Designing a nanobody against 30S ribosomal protein S23

The target is bacterial 30S ribosomal protein S23, possibly one domain of it: MELTKTIYAITEKFPKNETFGLSSQIQRAMVSVPSNIAEGALRQYKKEFLQFLHLARGSLGEVITQLEVAKELKYIDEETTISIGNKLEELMKMINGTIASLRKNHDLR

The starting binder is a 114-residue nanobody: QVQLVESGGGLVQAGGSLRLSCAASGSIKRAIIIGWYRQAPGKQRELVAAIIFELLTYYADSVKGRFTLSRDNAKNTVYLQMNSLKPEDTAVYYCNVGDDFSYWGQGTQVTVSS

Predicted starting complex, target first:
Amino acid sequence: MELTKTIYAITEKFPKNETFGLSSQIQRAMVSVPSNIAEGALRQYKKEFLQFLHLARGSLGEVITQLEVAKELKYIDEETTISIGNKLEELMKMINGTIASLRKNHDLR
Amino acid sequence: QVQLVESGGGLVQAGGSLRLSCAASGSIKRAIIIGWYRQAPGKQRELVAAIIFELLTYYADSVKGRFTLSRDNAKNTVYLQMNSLKPEDTAVYYCNVGDDFSYWGQGTQVTVSS
């Protein structure tokens, strides 16, 4: 399942008082991840791609943190939290790997 | 280097559907981004839809809900299903796997008449 769809499905089940609170915040942060990667991949310079990768990584970190808050508030169960957490960690590893690969080429231009 | 061949374009009336194919000569499994791009005459190329890190899908706002990406890893092929086509979707459509944006093939022409 595509991660953004999964995050929407999870957050749509949060209490109604969170529709414009935690649910909306997680959803916006999650959508920003692919948007930043796609924007960076179209740029002419690898330095710009690195900047967008860092933005995507920051947004992903926000999603992870906010899901942990949702777990503490009992909005999602432990099994669901572990399942989505593993997929988000996989994505984080891929972003970090791409950043590291681009930096090892000291001729970034 | 992965070679890419786009196909599936054509002439269609507004409201119609087309399915584009992008066949790759090698594995596309680990590409950072696999995407469809389009360029209308006199305009800059824009990203239409992409699969990112095999985990995320991106769609431009102008095509959300109408276009669907899919892939067949066994055939090393990416598909773009285009439904509810509009005259504004008229363009040459290109596929790229995000490795080298200096190379663009011939693309496949999509023409949507009203």
């Amino acid at each position: 399942m595509e991660l953004t769809k999964t995050i929407y499905a999870i957050t749509e089940k949060f209490p109604k008082n969170e529709t414009f609170g935690l649910s909306s915040q997680i959803q916006r942060a999650m959508v920003s991840v692919p948007s930043n990667i796609a924007e960076g991949a179209l740029r002419q310079y690898k330095k710009e791609f690195l900047q967008f990768l860092h933005l995507a990584r920051g947004s992903l970190g926000e999603v992870i943190t906010q899901l942990e808050v949702a777990k503490e508030l009992k909005y999602i169960d432990e099994e669901t939290t572990i399942s989505i957490g593993n997929k988000l960690e996989e994505l984080m590893k891929m972003i970090n790997g791409t950043i590291a690969s681009l930096r090892k080429n000291h001729d970034l231009r | 280097q992965v070679q890419l061949v786009e196909s599936g374009g054509g002439l269609v009336q507004a409201g119609g559907s087309l399915r584009l194919s992008c066949a790759a000569s090698g594995s596309i499994k680990r590409a950072i981004i696999i995407g469809w791009y389009r360029q209308a005459p006199g305009k800059q190329r824009e990203l239409v839809a992409a699969i990112i890190f095999e985990l995320l899908t991106y769609y431009a706002d102008s095509v959300k809900g109408r276009f669907t990406l899919s892939r067949d890893n066994a055939k090393n092929t990416v598909y773009l299903q285009m439904n509810s086509l509009k005259p504004e979707d008229t363009a040459v459509y290109y596929c790229n796997v995000g490795d080298d944006f200096s190379y663009w093939g011939q693309g496949t022409q999509v023409t949507v008449s009203s």

The site is a largely hydrophobic, helical surface around target P34, I37, A38, L91, M94 and I95, bordered by the N-terminal E2 and L3. The binder's CDR2 loop makes most of the starting contacts, while its framework residues Y37 and L47 lean on target L42. Numbering runs sequentially along each chain and follows no antibody scheme. All structures and binding effects described here are computed, not measured.

Round 1. F53D, L55P and T57N, all in the binder's CDR2, are predicted to weaken binding greatly. No reliable pose emerges. Originally, binder F53 rests against target I37, L91, M94 and I95, a nonpolar patch that would poorly accommodate aspartate. Binder L55 and T57 use their backbones to hydrogen-bond with target L3 and E2, and proline, lacking an amide hydrogen, may disturb that arrangement. The starting design stays.

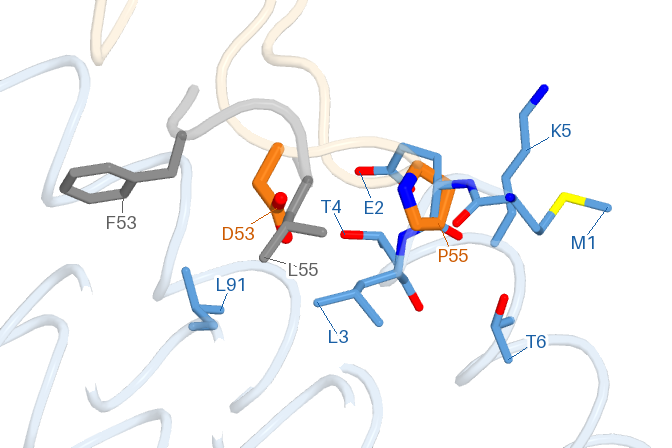
F53D and L55P laid onto the earlier pose near target E2, L3 and L91, with old side chains gray, new ones orange and target residues blue. Dashes in these pictures mark polar contacts in a single prediction; a bond that most other predictions lack is treated as absent in the text.

Round 2. One would expect the I32N, I52Y, F53L variant to bind far more weakly than the starting design. Its placement is uncertain. Binder I32 only grazes target T98, but I52 sits against target P34 and I37, where tyrosine may be too bulky. Leucine at 53 stays hydrophobic but gives up the broad ring.

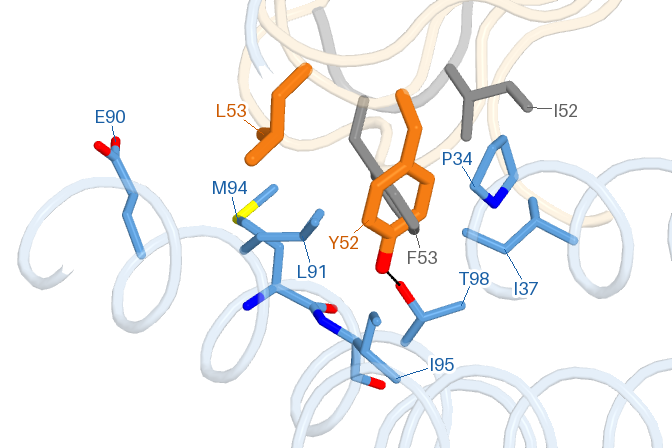
F53L and I52Y near target P34, I37, L91 and M94.

Round 3. Combining I33Y, I52W and F53K gives a large predicted loss of affinity. Again there is no dependable pose. Binder I33, in CDR1, normally touches target A41. Larger rings at 33 and 52 could crowd the interface, and lysine at 53 would bring a charge into the nonpolar patch.

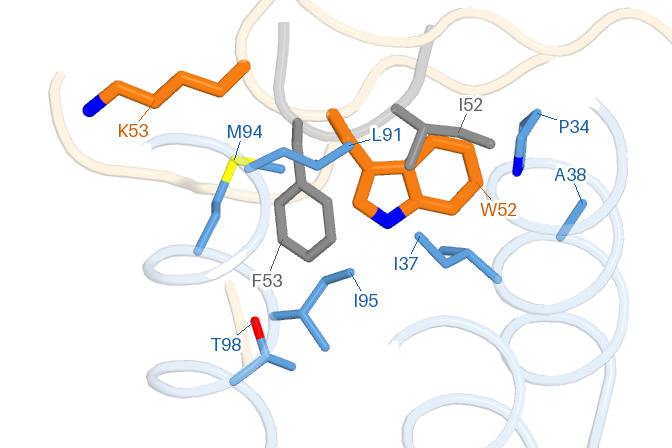
I52W and F53K near target P34, I37, M94 and I95.

Round 4. The thing to know about I52D, T57Y and Y58A is that together they weaken the modelled interaction. The binder adopts a different pose. Its D52 keeps target P34 but loses I37, and Y57 has no lasting contact, forfeiting the hydrogen bond to target E2. Binder A58 touches target A38 and L42, where tyrosine touched S35 and A38. Keeping F53 evidently does not suffice to hold the original arrangement.

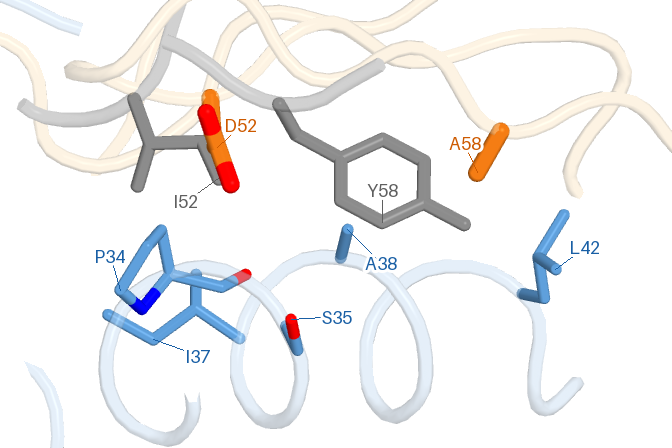
I52D and Y58A near target P34, S35, I37, A38 and L42.

Round 5. F53N with F101L sharply weakens predicted binding. The complex cannot be placed with confidence. Binder F101, in CDR3, touches only target A41, whereas F53 spans the hydrophobic patch, so the small, polar asparagine is the likelier culprit.

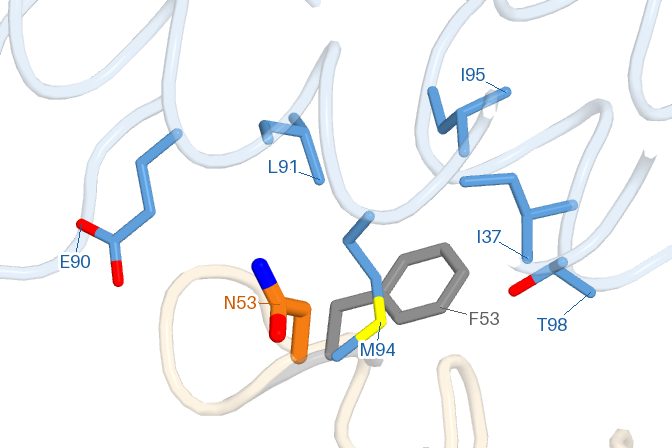
F53N near target I37, L91, M94 and I95.

Round 6. I52Y, F53G and F101D in the binder are predicted to weaken binding severely. No convincing pose is found. Glycine removes the side chain that covered target L91, M94 and I95, and a tyrosine next door apparently cannot stand in for it. The starting design remains the best design so far.

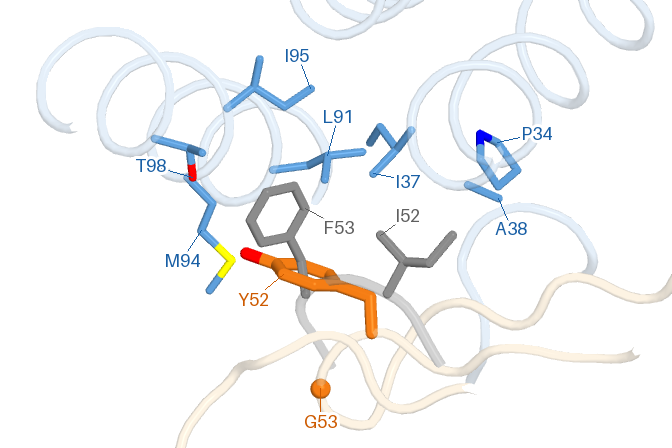
I52Y and F53G laid onto the earlier pose near target P34, I37, L91 and M94.

Round 7. One would expect the I52L, G98K, D100L variant to bind more tightly than the starting design. Binder L52 keeps target P34 and I37, while two previously idle CDR3 positions engage: K98 lies against target F49, and L100 against target S101. Lysine's long hydrocarbon stem can pack much as a nonpolar side chain does. Binder F53 also gains target L53 and T98, and binder L55 gains target M94, although binder F101 leaves target A41. The broader interface plausibly explains the gain, and all three mutations are carried forward.

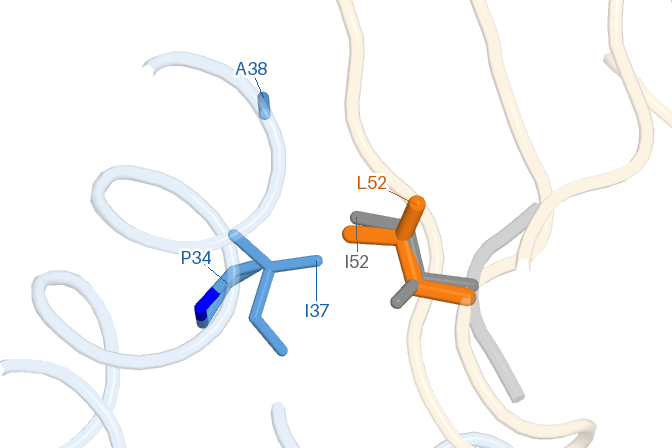
I52L near target P34, I37 and A38.

Round 8. The variant with L52D, F53N and L100S shows a steep predicted drop in affinity against the round 7 design. It has no trustworthy pose. Three hydrophobic side chains become polar, including both that cover target I37, which probably removes much of the incentive to bury this surface.

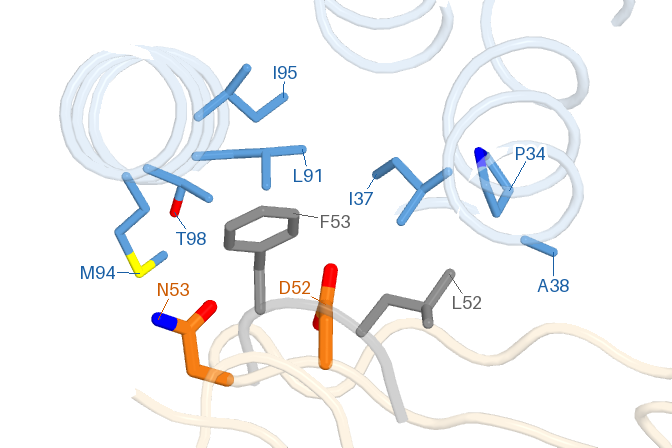
F53N and L52D laid onto the earlier pose near target P34, I37, L91 and I95.

Round 9. The thing to know about L52M, L55M and L56A is that they greatly weaken the computed interaction. The pose becomes uncertain even though binder F53 remains. Binder L56 had bridged target L3, P34 and L91, a span alanine is unlikely to cover. The flexible methionines may also fit less snugly than leucines, so hydrophobicity alone seems insufficient.

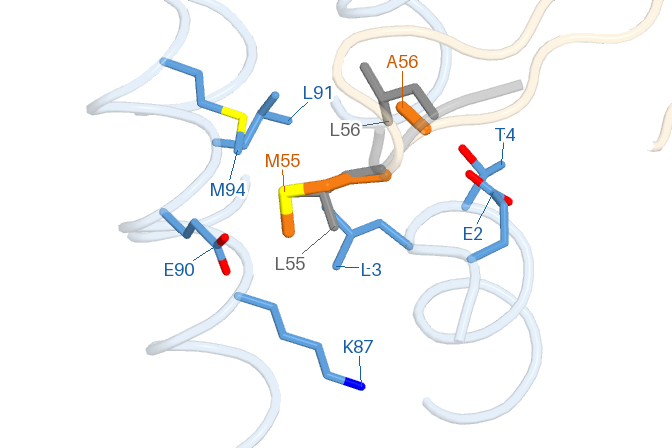
L55M and L56A near target L3, E90, L91 and M94.

Round 10. F53L with L56N strongly weakens predicted binding. The leucine still reaches target I37, L91, M94 and I95 but loses target L53 and T98, while binder N56 retains only target P34. The pose shifts: binder L55 moves its backbone hydrogen bond from target L3 to M1 and trades E90 for V33. The ring at 53 and the leucine at 56 may jointly keep the loop in register.

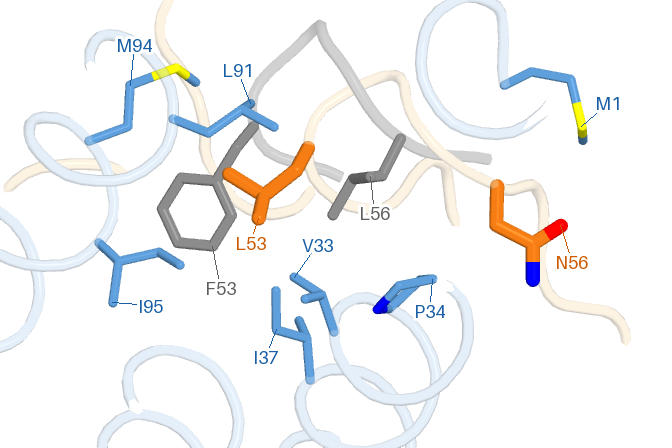
F53L and L56N near target M1, P34, I37 and L91.

Round 11. F53I, Y58E and L100M in the binder are predicted to weaken binding drastically. No pose can be relied on. Branched isoleucine may fill the patch less well than phenylalanine, and glutamate puts a charge where binder Y58 met target A38. The effect of methionine at 100 cannot be separated from these.

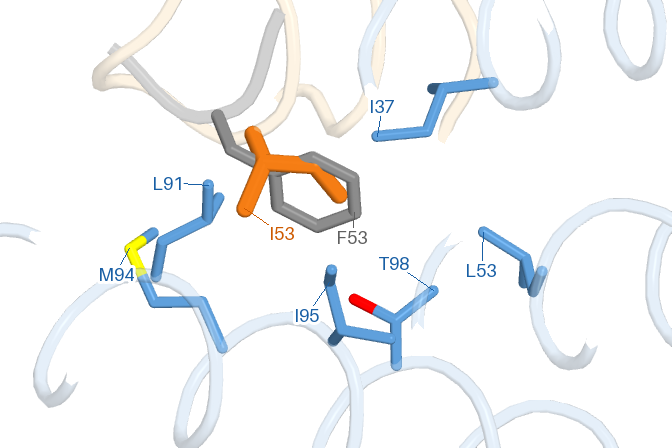
F53I near target I37, L91, M94 and I95.

Round 12. One would expect the I28T, I33L variant to bind more tightly than the best design so far. Binder position 28 has no persistent contact before or after, and L33 only brushes target A41, where isoleucine packed. These contacts do not explain the gain. However, binder I32 now meets target F49 and binder K98 reaches target A41, suggesting that CDR1 and CDR3 settle differently. Both mutations are kept.

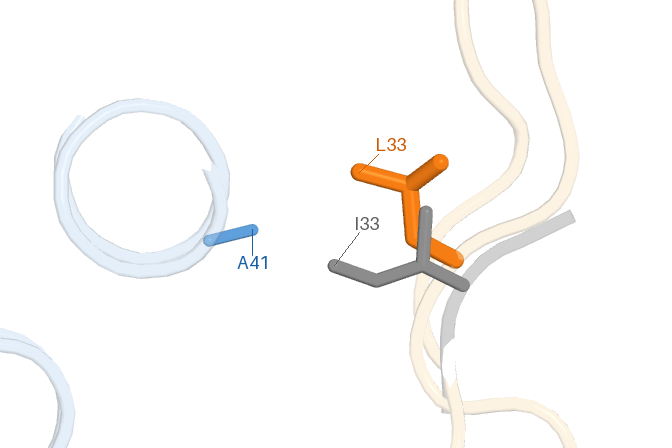
I33L beside target A41.

Round 13. Introducing K98D and L100G brings a predicted loss of affinity against the round 12 design. Binder K98 had lain against target A41 and F49, and binder L100 against target S101 and L102. Neither replacement holds a contact. Long side chains appear necessary for CDR3 to reach this edge of the site.

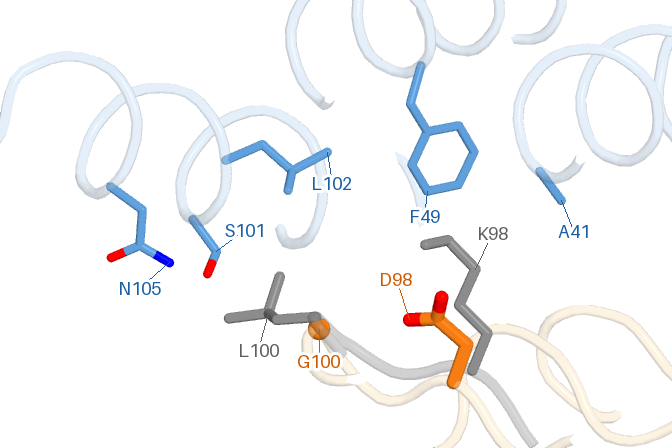
L100G and K98D near target A41, F49, S101 and L102.

Round 14. The thing to know about T57I with D99P is that the pair greatly weakens the modelled interaction. Binder I57 preserves the packing and backbone hydrogen bond with target E2, and position 99 stays clear of the target. Binder Y58 gains target P34, while binder L100 loses target S101. Proline may distort CDR3, though these modest contact changes hardly account for so large a loss.

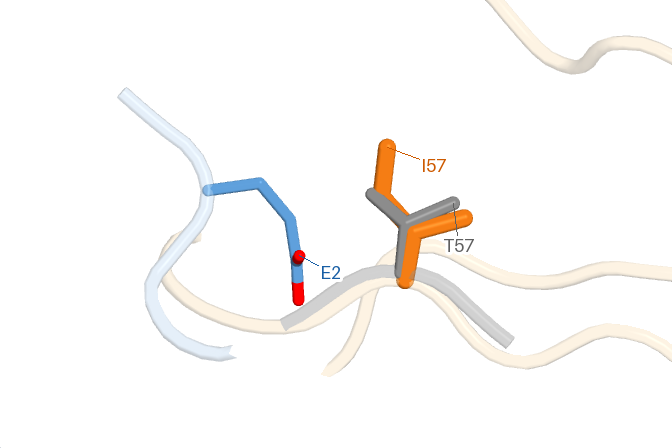
T57I beside target E2.

Round 15. F53Y, T57I and F101V together improve predicted binding. Binder Y53 keeps target I37, L91, M94 and I95 and, although it loses target L53, forms a hydrogen bond with target T98. Tyrosine plausibly suits this spot by offering a ring to the patch and a hydroxyl to its polar rim. Binder I57 still holds target E2, and V101 just skims target L108, where phenylalanine had no stable contact. No mutation is tested alone, but the tolerance of T57I here points to D99P as the problem in round 14. All three are carried forward.

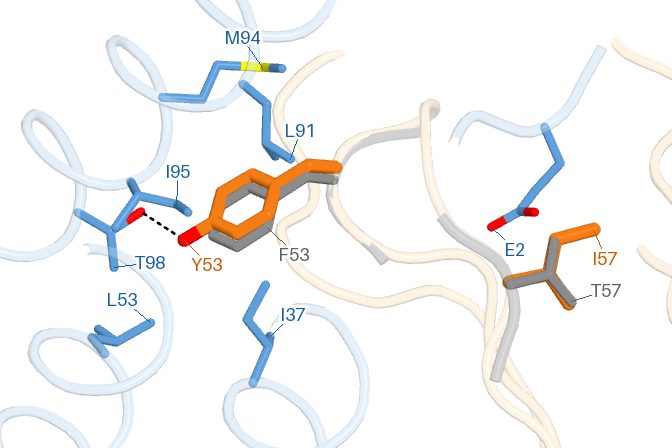
F53Y and T57I near target E2, I37, M94 and T98.

Round 16. L52V, Y53R and L55Y in the binder are predicted to weaken binding greatly. The variant has no well-defined pose. Arginine would replace the ring with a charge, valine shortens the reach toward target P34 and I37, and tyrosine may crowd the space binder L55 occupies among target L3, E90, L91 and M94.

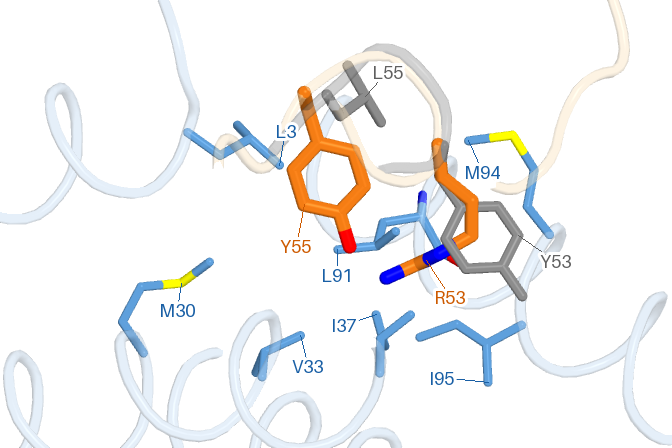
Y53R and L55Y laid onto the earlier pose near target L3, I37, L91 and M94.

The best design overall comes from round 15 and carries I28T, I33L, I52L, F53Y, T57I, G98K, D100L and F101V. It has a confidently modelled interface and is predicted to bind far better than the start.

Its sequence is: QVQLVESGGGLVQAGGSLRLSCAASGSTKRAILIGWYRQAPGKQRELVAAILYELLIYYADSVKGRFTLSRDNAKNTVYLQMNSLKPEDTAVYYCNVKDLVSYWGQGTQVTVSS

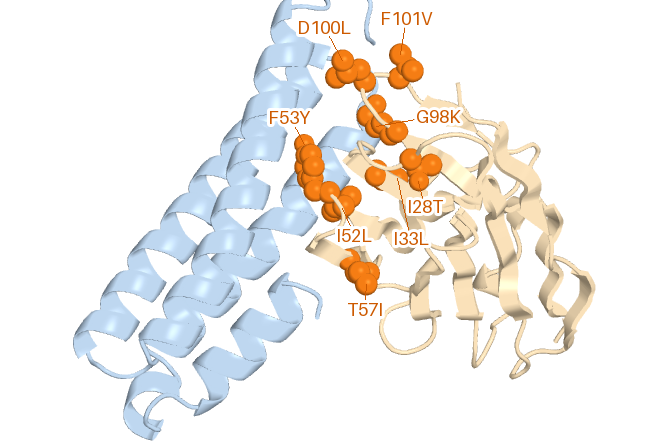
The final complex, with the target pale blue, the binder pale orange and side chains that differ from the start as orange spheres.

The predictions favor a binder that covers this target's hydrophobic surface with a closely fitted CDR2. Binder position 53 wants an aromatic ring over target I37, L91, M94 and I95, with tyrosine adding a hydrogen bond to target T98. Leucines at binder 52, 55 and 56 surround it, and the backbone at 55 and 57 bonds to target L3 and E2. Binder Y58 and framework Y37 and L47 cover target S35, A38 and L42. Long side chains in CDR3, here K98 and L100, extend the interface to target F49, S101 and L102, aided at F49 by binder I32.

The predictions disfavor nonaromatic residues at binder 53, bulky rings or aspartate at 52, small or polar residues at 56, short side chains at 98 and 100, and proline at 55 or 99. Because every round changes several residues, these preferences are inferred from combinations.